A lone glutamate interrupts a largely hydrophobic helix in the target, a cardiolipin synthase N-terminal domain-containing protein from Actinomycetes. The starting design, a 78-residue minibinder with two helices, covered this glutamate and the surface on either side. All structures and outcomes here were computed, and none came from an assay.

Target sequence: MAQKSWSELSSSQQRTIIVVGAVEVVLTLAAWRDLASRPAAGIRGPKAAWALATLVQPVGPVAYFALGRR

Starting binder: PSAAEIFAAVVVAIHYYALEELADIIVEEELEEAGEGGDEEKKEEKKREFLSIATPLLYYQFLYLYDFAEDFIANNNN

Structure prediction before any mutation:
């Protein structure tokens, strides 16, 4: 099992990993920003639970937007 | 460190720092609703409790991202 350092990756591999990470980060941060901006009455259930549920990959941020807001 | 480790560590670090700030907001809101706004000692205690629950989830996230990156690298060698 060969583990590769960052410099051993092709440019295509590096770009794909960066894009995937950026998309995931943006989705999570968008979910958390929206959660923080809404009053507790605008959220289904405790805010703390949704903040933590968003960490569950890969569907957590999507679940917040689909199910977490009133 | 391997590319997968760096990727997972960087993403998790970003989530941790953002989550720490979100925890601050959420805990303060809970204290204000309970009539205890401005109690910094209670705020820090509840924030630590929240982040202690988050820790195993962040570790899960690290493992998920690490495994994703290793699988991608192994299957995309061009």
């Amino acid at each position: 099992m060969a583990q590769k350092s960052w410099s051993e990756l092709s440019s295509s591999q590096q770009r794909t990993i960066i894009v995937v990470g950026a998309v995931e980060v943006v989705l999570t941060l968008a979910a958390w920003r929206d959660l923080a901006s809404r009053p507790a009455a605008g959220i289904r259930g405790p805010k703390a639970a949704w903040a933590l549920a968003t960490l569950v990959q890969p569907v957590g941020p999507v679940a917040y937007f689909a199910l977490g807001r009133r | 460190p391997s590319a997968a480790e760096i990727f997972a560590a960087v993403v998790v670090a970003i989530h941790y720092y953002a989550l720490e700030e979100l925890a601050d907001i959420i805990v303060e809101e809970e204290l204000e609703e309970a009539g205890e706004g401005g109690d910094e000692e209670k705020k820090e205690e509840k924030k630590r409790e929240f982040l202690s629950i988050a820790t195993p989830l962040l570790y899960y996230q690290f493992l998920y991202l690490y495994d994703f990156a290793e699988d991608f690298i192994a299957n995309n060698n061009n």

Each step mutated the parent, meaning the best binder found up to that point.

## Step 1: I14F, L19R, E70A

In the binder's first helix, I14 rested against target V25 and L19 against target W32, while E70 in the second helix grazed target Q3. For predicted binding, the combination was very harmful. F14 and R19 kept the same partners, but binder L22 lost target A36. Extra bulk or charge on this nonpolar surface may have been responsible, though neither was isolated.

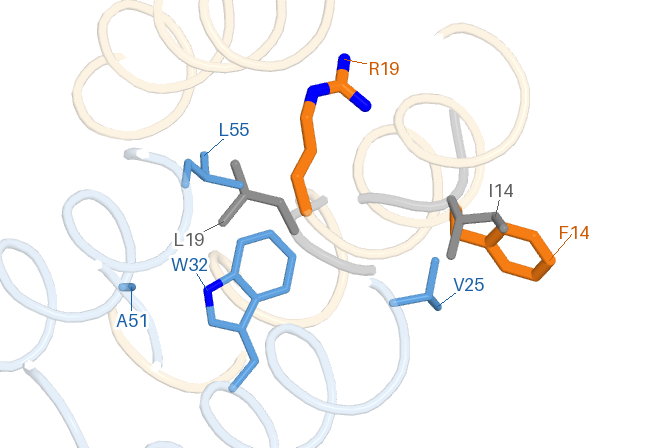
L19R and I14F beside target V25, W32, A51 and L55, with old side chains in gray, new ones in orange and target residues in blue. Only one of the repeated predictions is pictured each time, with dashes for its possible hydrogen bonds; some don't hold up in repeat predictions, and the text doesn't count them.

## Step 2: N76Y

N76, in the binder's C-terminal tail, made a backbone hydrogen bond to target Q13. Given N76Y, the variant was expected to fall short of the parent. The tyrosine lay against target S12 and Q13 and hydrogen-bonded to S12, which apparently did not make up for the original bond.

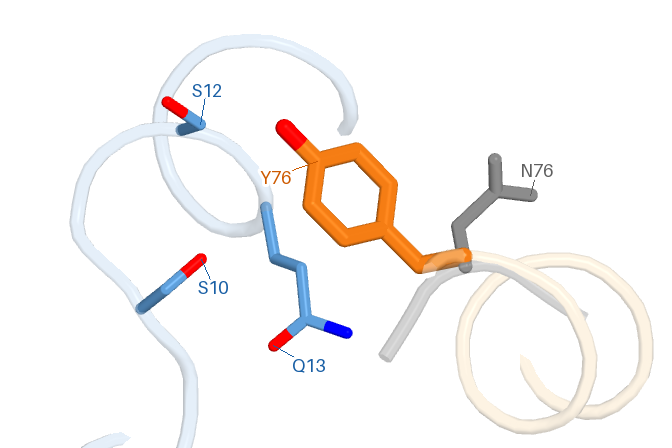
N76Y with target S10, S12 and Q13.

## Step 3: L57G

L57, in the binder's second helix, nestled against target L52 and L55. The L57G variant's modelled affinity was lower than the parent's. Glycine hardly reached L55, and binder H15 also lost contact with it. Removing the side chain probably cost hydrophobic packing and may have loosened the helix.

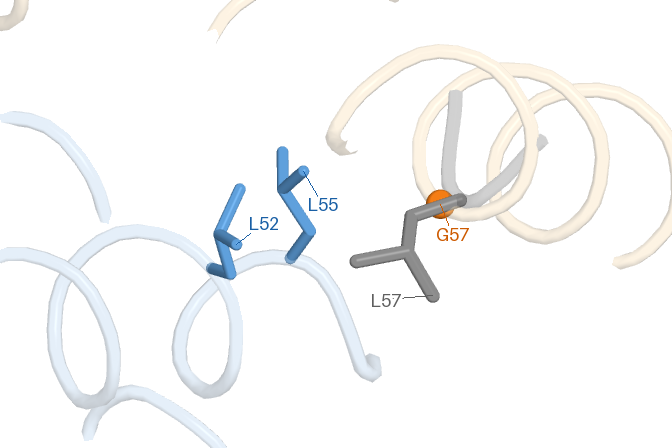
L57G with target L52 and L55.

## Step 4: P1A

The binder's first residue, P1, only brushed target S5. The prediction was that P1A, if tested, should come out level with the parent. Alanine made the same marginal contact, suggesting that this position contributed little, and the mutation was not kept.

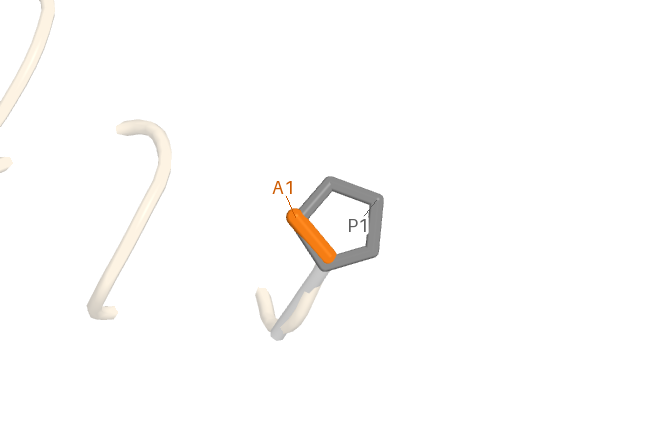
P1A, with no target residue near enough to draw.

## Step 5: I26V, E30K, L57K

In the first helix, binder I26 leaned on target K47 and A48, and E30 skimmed A48; binder L57 met target L52 and L55. Put simply, these mutations were predicted to make the binder stick less tightly. The shorter V26 scarcely reached its partners, K30 had no stable contact, and K57 kept only L52. Thinner nonpolar packing was a plausible cause.

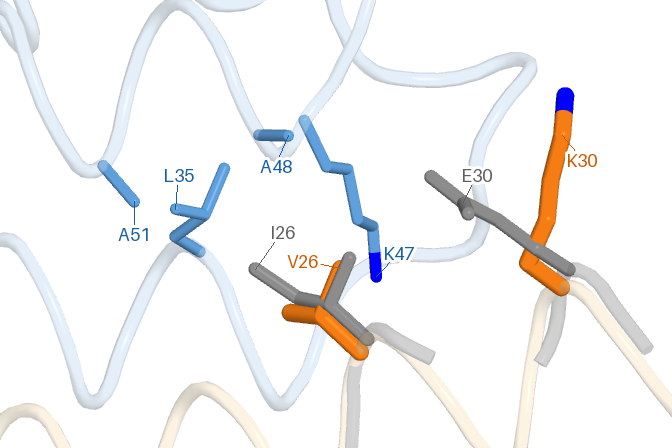
I26V and E30K near target L35, K47, A48 and A51.

## Step 6: E29N, F50L, N77F

Binder E29 formed a salt bridge with target K47, F50 in the second helix covered target A48, A51 and L52, and N77 in the tail grazed target K4 and Q13. The variant was predicted to bind far less avidly than the parent. The salt bridge disappeared and L50 no longer reached A51. These losses seemingly outweighed F77's new packing against K4 and Q13.

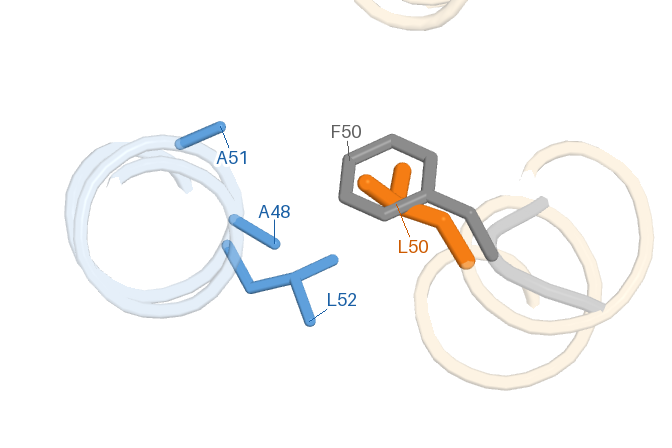
F50L with target A48, A51 and L52.

## Step 7: S2W, Y60L, N76S

Binder S2 touched target Q3, and N76 bonded to target Q13. Y60, in the second helix, lay on target V56 and Q57 and hydrogen-bonded to the Q57 backbone. For computed binding, this set was highly detrimental. W2 and S76 hydrogen-bonded to Q3 and Q13 respectively, but L60 made no lasting contact and binder Y66 lost its bond to Q3. Removing Y60 was the likeliest cause, although it was never tried alone.

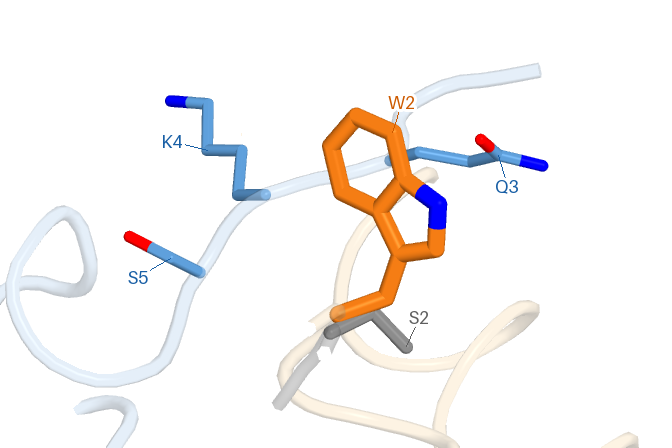
S2W beside target Q3, K4 and S5.

## Step 8: P1Q, V11T, L58I

Binder P1 brushed target S5, V11 in the first helix lightly touched target G21, E24 and V25, and L58 in the second sat against target L55. With these mutations, the variant was expected to equal the parent. Q1 and T11 stayed marginal and I58 still met L55, although binder H15 no longer did. The packing was presumably similar enough, and the parent was retained.

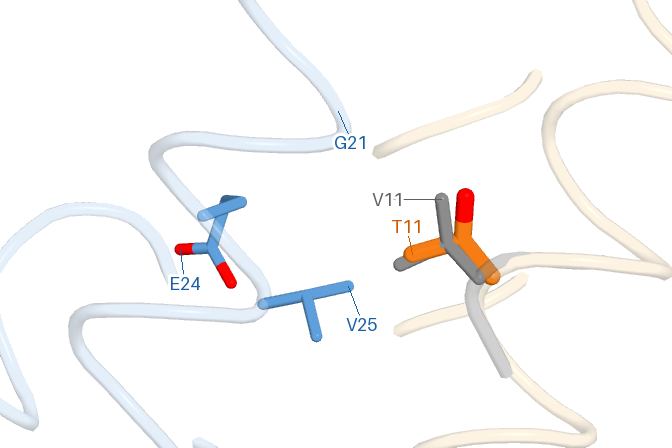
V11T near target G21, E24 and V25.

## Step 9: E29L

This mutation replaced the first-helix glutamate that paired with target K47. If tested, E29L should come out far behind the parent, according to the prediction. Leucine hardly touched K47, and binder L22 lost target A36. Together with step 6, this pointed to the salt bridge as an important anchor that a neutral side chain could not replace.

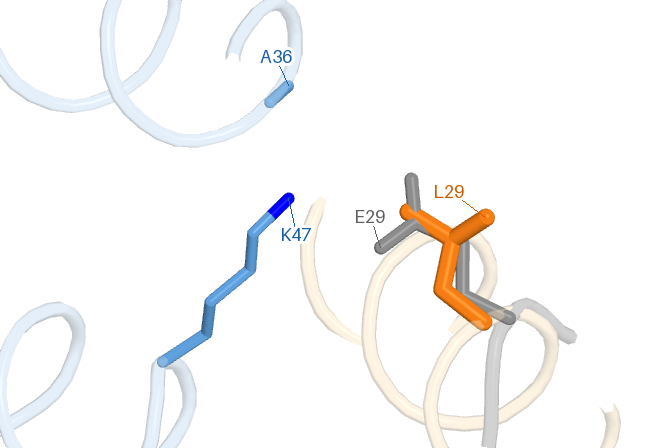
E29L with target A36 and K47.

## Step 10: H15F, F50L, I53A

H15, in the binder's first helix, hydrogen-bonded to target E24 and T28 and contacted V25, W32 and L55. Binder F50 covered target A48, A51 and L52, and I53 also met L52. In short, the mutations were predicted to loosen the binder's hold. F15 filled much the same site without the hydrogen bonds, L50 lost A51, and A53 scarcely reached L52. Either the polar or the packing losses could have been responsible.

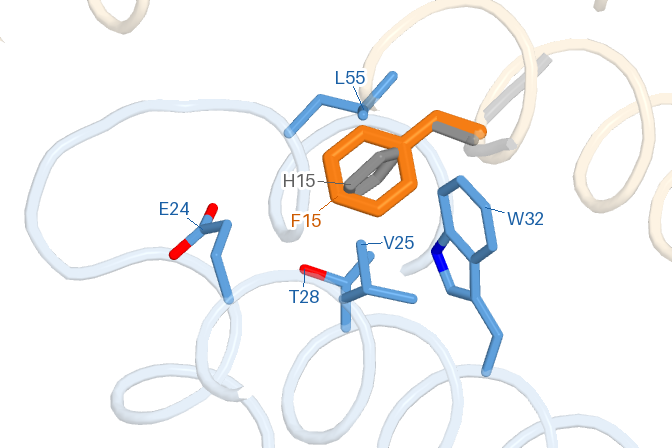
H15F among target E24, V25, T28, W32 and L55.

## Step 11: Y64F

Y64, in the binder's second helix, rested on target Q57 and P58. The Y64F variant was predicted to bind about as well as the parent. Phenylalanine preserved both contacts, so the hydroxyl appeared dispensable. The mutation was not carried forward.

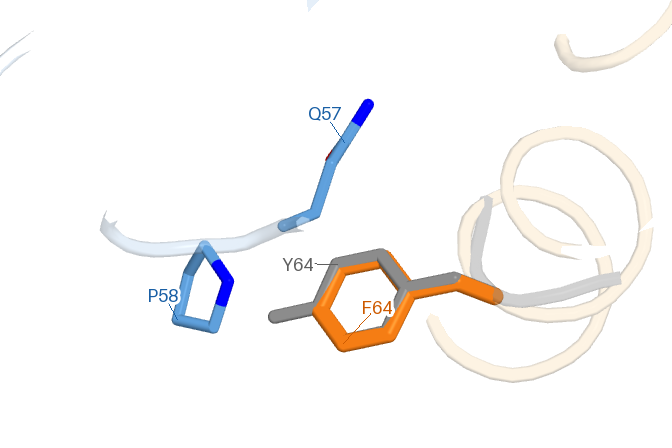
Y64F against target Q57 and P58.

## Step 12: S2W, E33I, I73E

Binder S2 touched target Q3, E33 skimmed target A40, and I73, late in the second helix, tucked against target K4, L9 and I17. For modelled binding, the trio was very damaging. The binder shifted on the target: E73 only brushed target Q13, W2 had no stable partner, and binder A3 lost its backbone bond to K4 and its packing with target W6 and L9. A charge in the largely nonpolar niche of I73 may have dislodged this end.

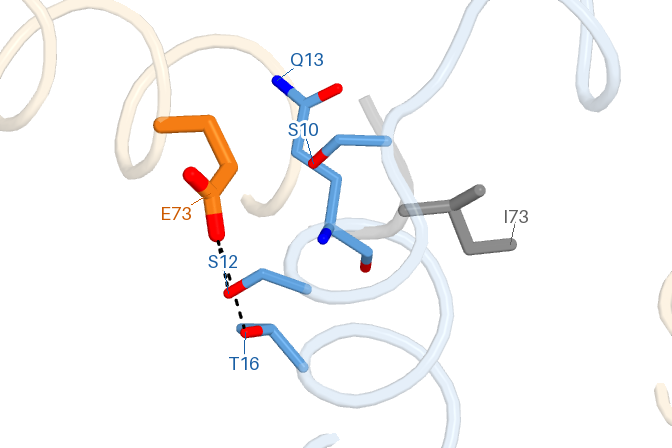
I73E near target S10, S12, Q13 and T16, with the old binder overlaid on the new pose.

## Step 13: L65D

L65, in the binder's second helix, had no consistent contact with the target. The L65D variant's computed affinity was higher than the parent's, and it became the new parent. D65 sat near target E24, where like charges would ordinarily repel, while binder Q61 gained a hydrogen bond to E24. That bond may have helped, but the contacts did not fully explain the gain.

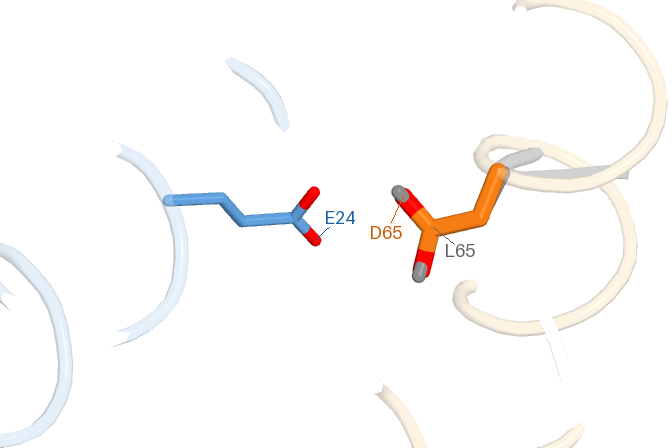
L65D beside target E24.

## Step 14: L57E, Q61E, F72I

Along the binder's second helix, L57 met target L52 and L55, Q61 bonded to target E24, and F72 lay across target Q13, T16 and I17. Given these mutations, the variant was expected to trail the L65D parent. E57 lost L52, and E61 put another negative charge beside E24 in place of the hydrogen bond. I72 kept its partners, though binder I73 lost I17. The new acids seemed the likeliest culprits.

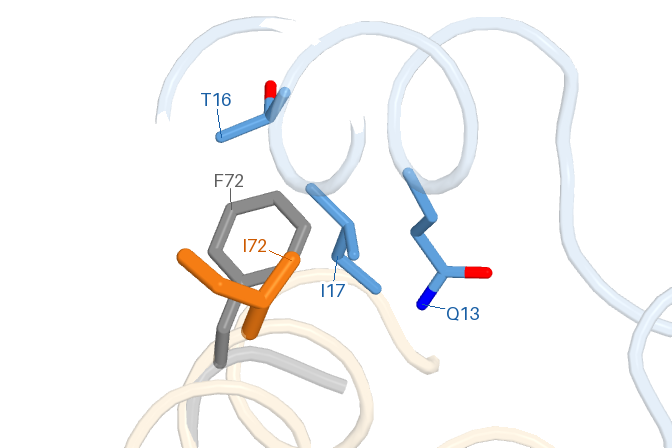
F72I with target Q13, T16 and I17.

## Step 15: F68W, E70N, I73Y

Toward the end of the second helix, binder F68 contacted target V20, E70 grazed target M1 and Q3, and I73 fitted against target L9 and I17. In a test, this variant would be expected to finish far behind the parent. W68 extended to I17, while Y73 left I17 and lay on target K4 and L9. The larger rings may have crowded this corner, but their effects could not be separated.

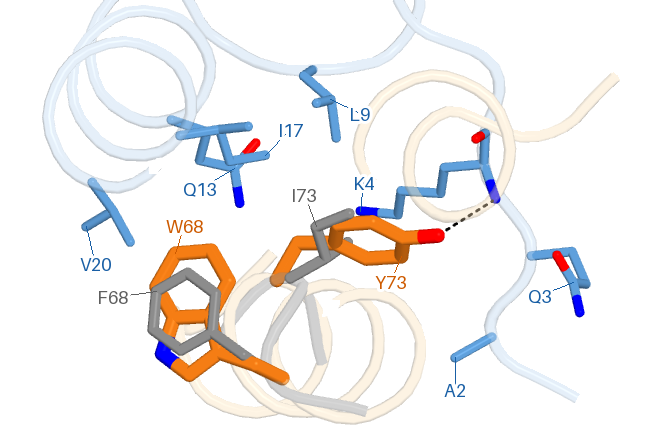
I73Y and F68W with target A2, Q3, K4, L9, Q13, I17 and V20.

## Step 16: I6Q

I6, early in the binder's first helix, had no regular partner on the target. Simply put, I6Q was predicted to leave the binder sticking just as before. Glutamine only brushed target W6, consistent with a peripheral position, and the parent stayed unchanged.

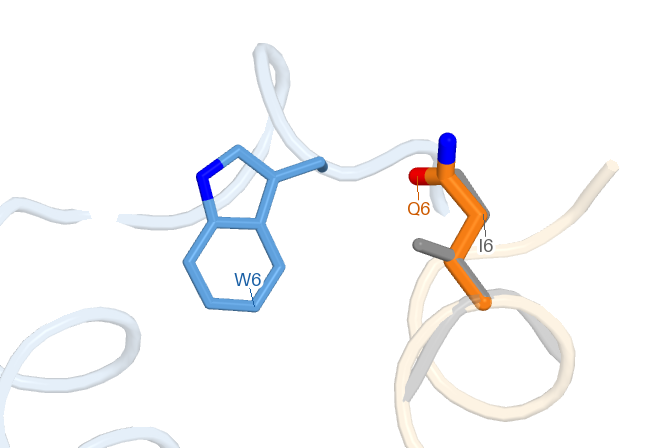
I6Q near target W6.

## Step 17: A3P, L22I, F68L

Binder A3 shared a backbone hydrogen bond with target K4 and touched S5, W6 and L9. Binder L22 lay against target W32 and A36, and F68 against target V20. The variant was computed to bind much less avidly than the parent. P3, which lacks a backbone amide hydrogen, kept the packing but lost the bond. I22 lost A36 and L68 hardly reached V20. Any of these could have outweighed the packing gained elsewhere.

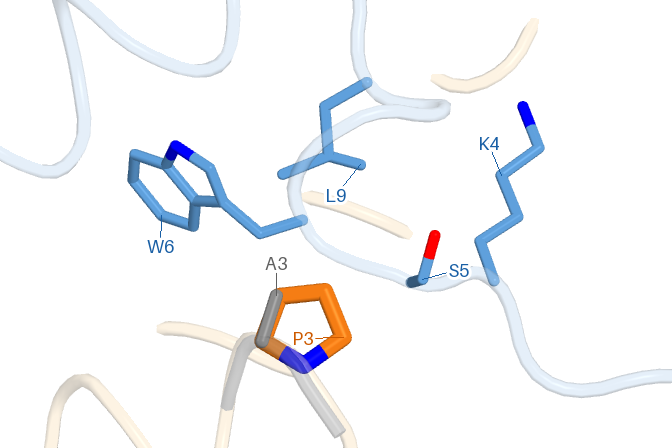
A3P with target K4, S5, W6 and L9.

## Step 18: I6Q, I26L, Q61V

Binder I6 had no stable contact, I26 leaned on target K47 and A48, and Q61 hydrogen-bonded to target E24. For predicted binding, the combination was beneficial, and all three mutations joined L65D in the parent. Q6 brushed target W6, L26 kept only K47, and V61 exchanged the E24 bond for packing against target L55. Binder H15 lost target W32. Since I6Q alone had been neutral, the gain probably came from I26L, Q61V or both, perhaps through the added hydrophobic contact at L55.

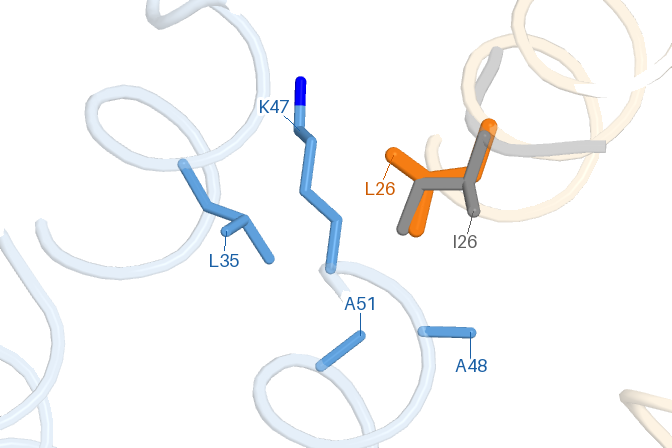
I26L near target L35, K47, A48 and A51.

## Step 19: L58M

L58, in the binder's second helix, sat against target L55. Given L58M, the variant was expected to fall far short of the parent. Methionine still met L55, but contacts rearranged nearby: binder I14 lost target V25, and H15 lost target E24 and L55 while regaining W32. As isoleucine had been tolerated in step 8, a branched side chain may have held this region in place better than a longer, flexible one, though the size of the drop remained unexplained.

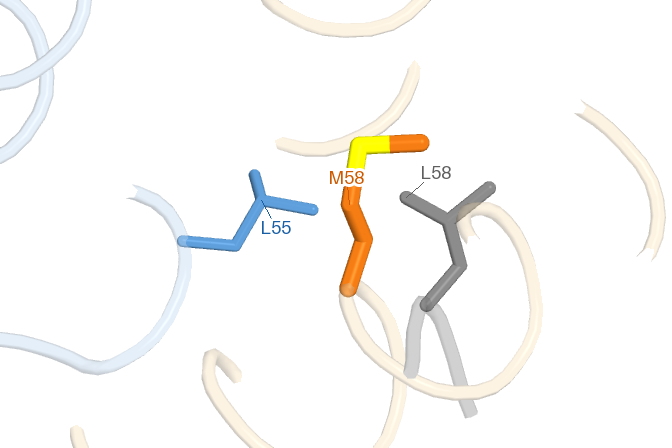
L58M against target L55.

## The final design and the target's preferences

The best design was that of step 18, carrying I6Q, I26L, Q61V and L65D. It was predicted to bind far better than the start, and its interface was modelled with confidence.

Final binder: PSAAEQFAAVVVAIHYYALEELADILVEEELEEAGEGGDEEKKEEKKREFLSIATPLLYYVFLYDYDFAEDFIANNNN

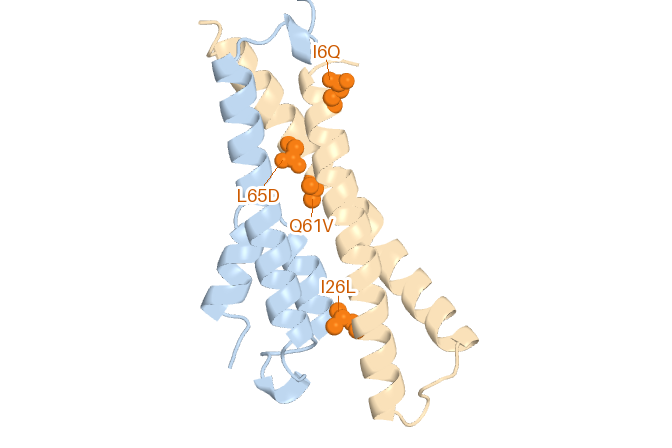
The final complex, with the target in pale blue, the binder in pale orange and side chains that differ from the start as orange spheres.

The clearest preferences in the predictions were for an acid at binder position 29, facing target K47, and for branched hydrophobic residues at binder 57 and 58, against target L52 and L55. Asparagine was favored over tyrosine at binder 76, beside target Q13. Aspartate was favored over leucine at binder 65 despite nearby target E24, a result that did not establish a general preference for acids there.

Evidence from combined mutations was less direct. On the binder, it favored a residue able to donate a backbone hydrogen bond at 3, a hydrogen-bonding histidine at 15, aromatic rings at 50 and 60, aliphatic side chains at 26 and 61, and isoleucine at 73, against target L9 and I17. Binder positions 1 and 6 tolerated change, and 64 did not need its hydroxyl.

The predictions argued against neutralizing binder E29, stripping the side chain from position 57 or placing methionine at 58. More tentatively, they disfavored charges at binder 19, 57, 61 and 73, and bulkier rings at 68 and 73.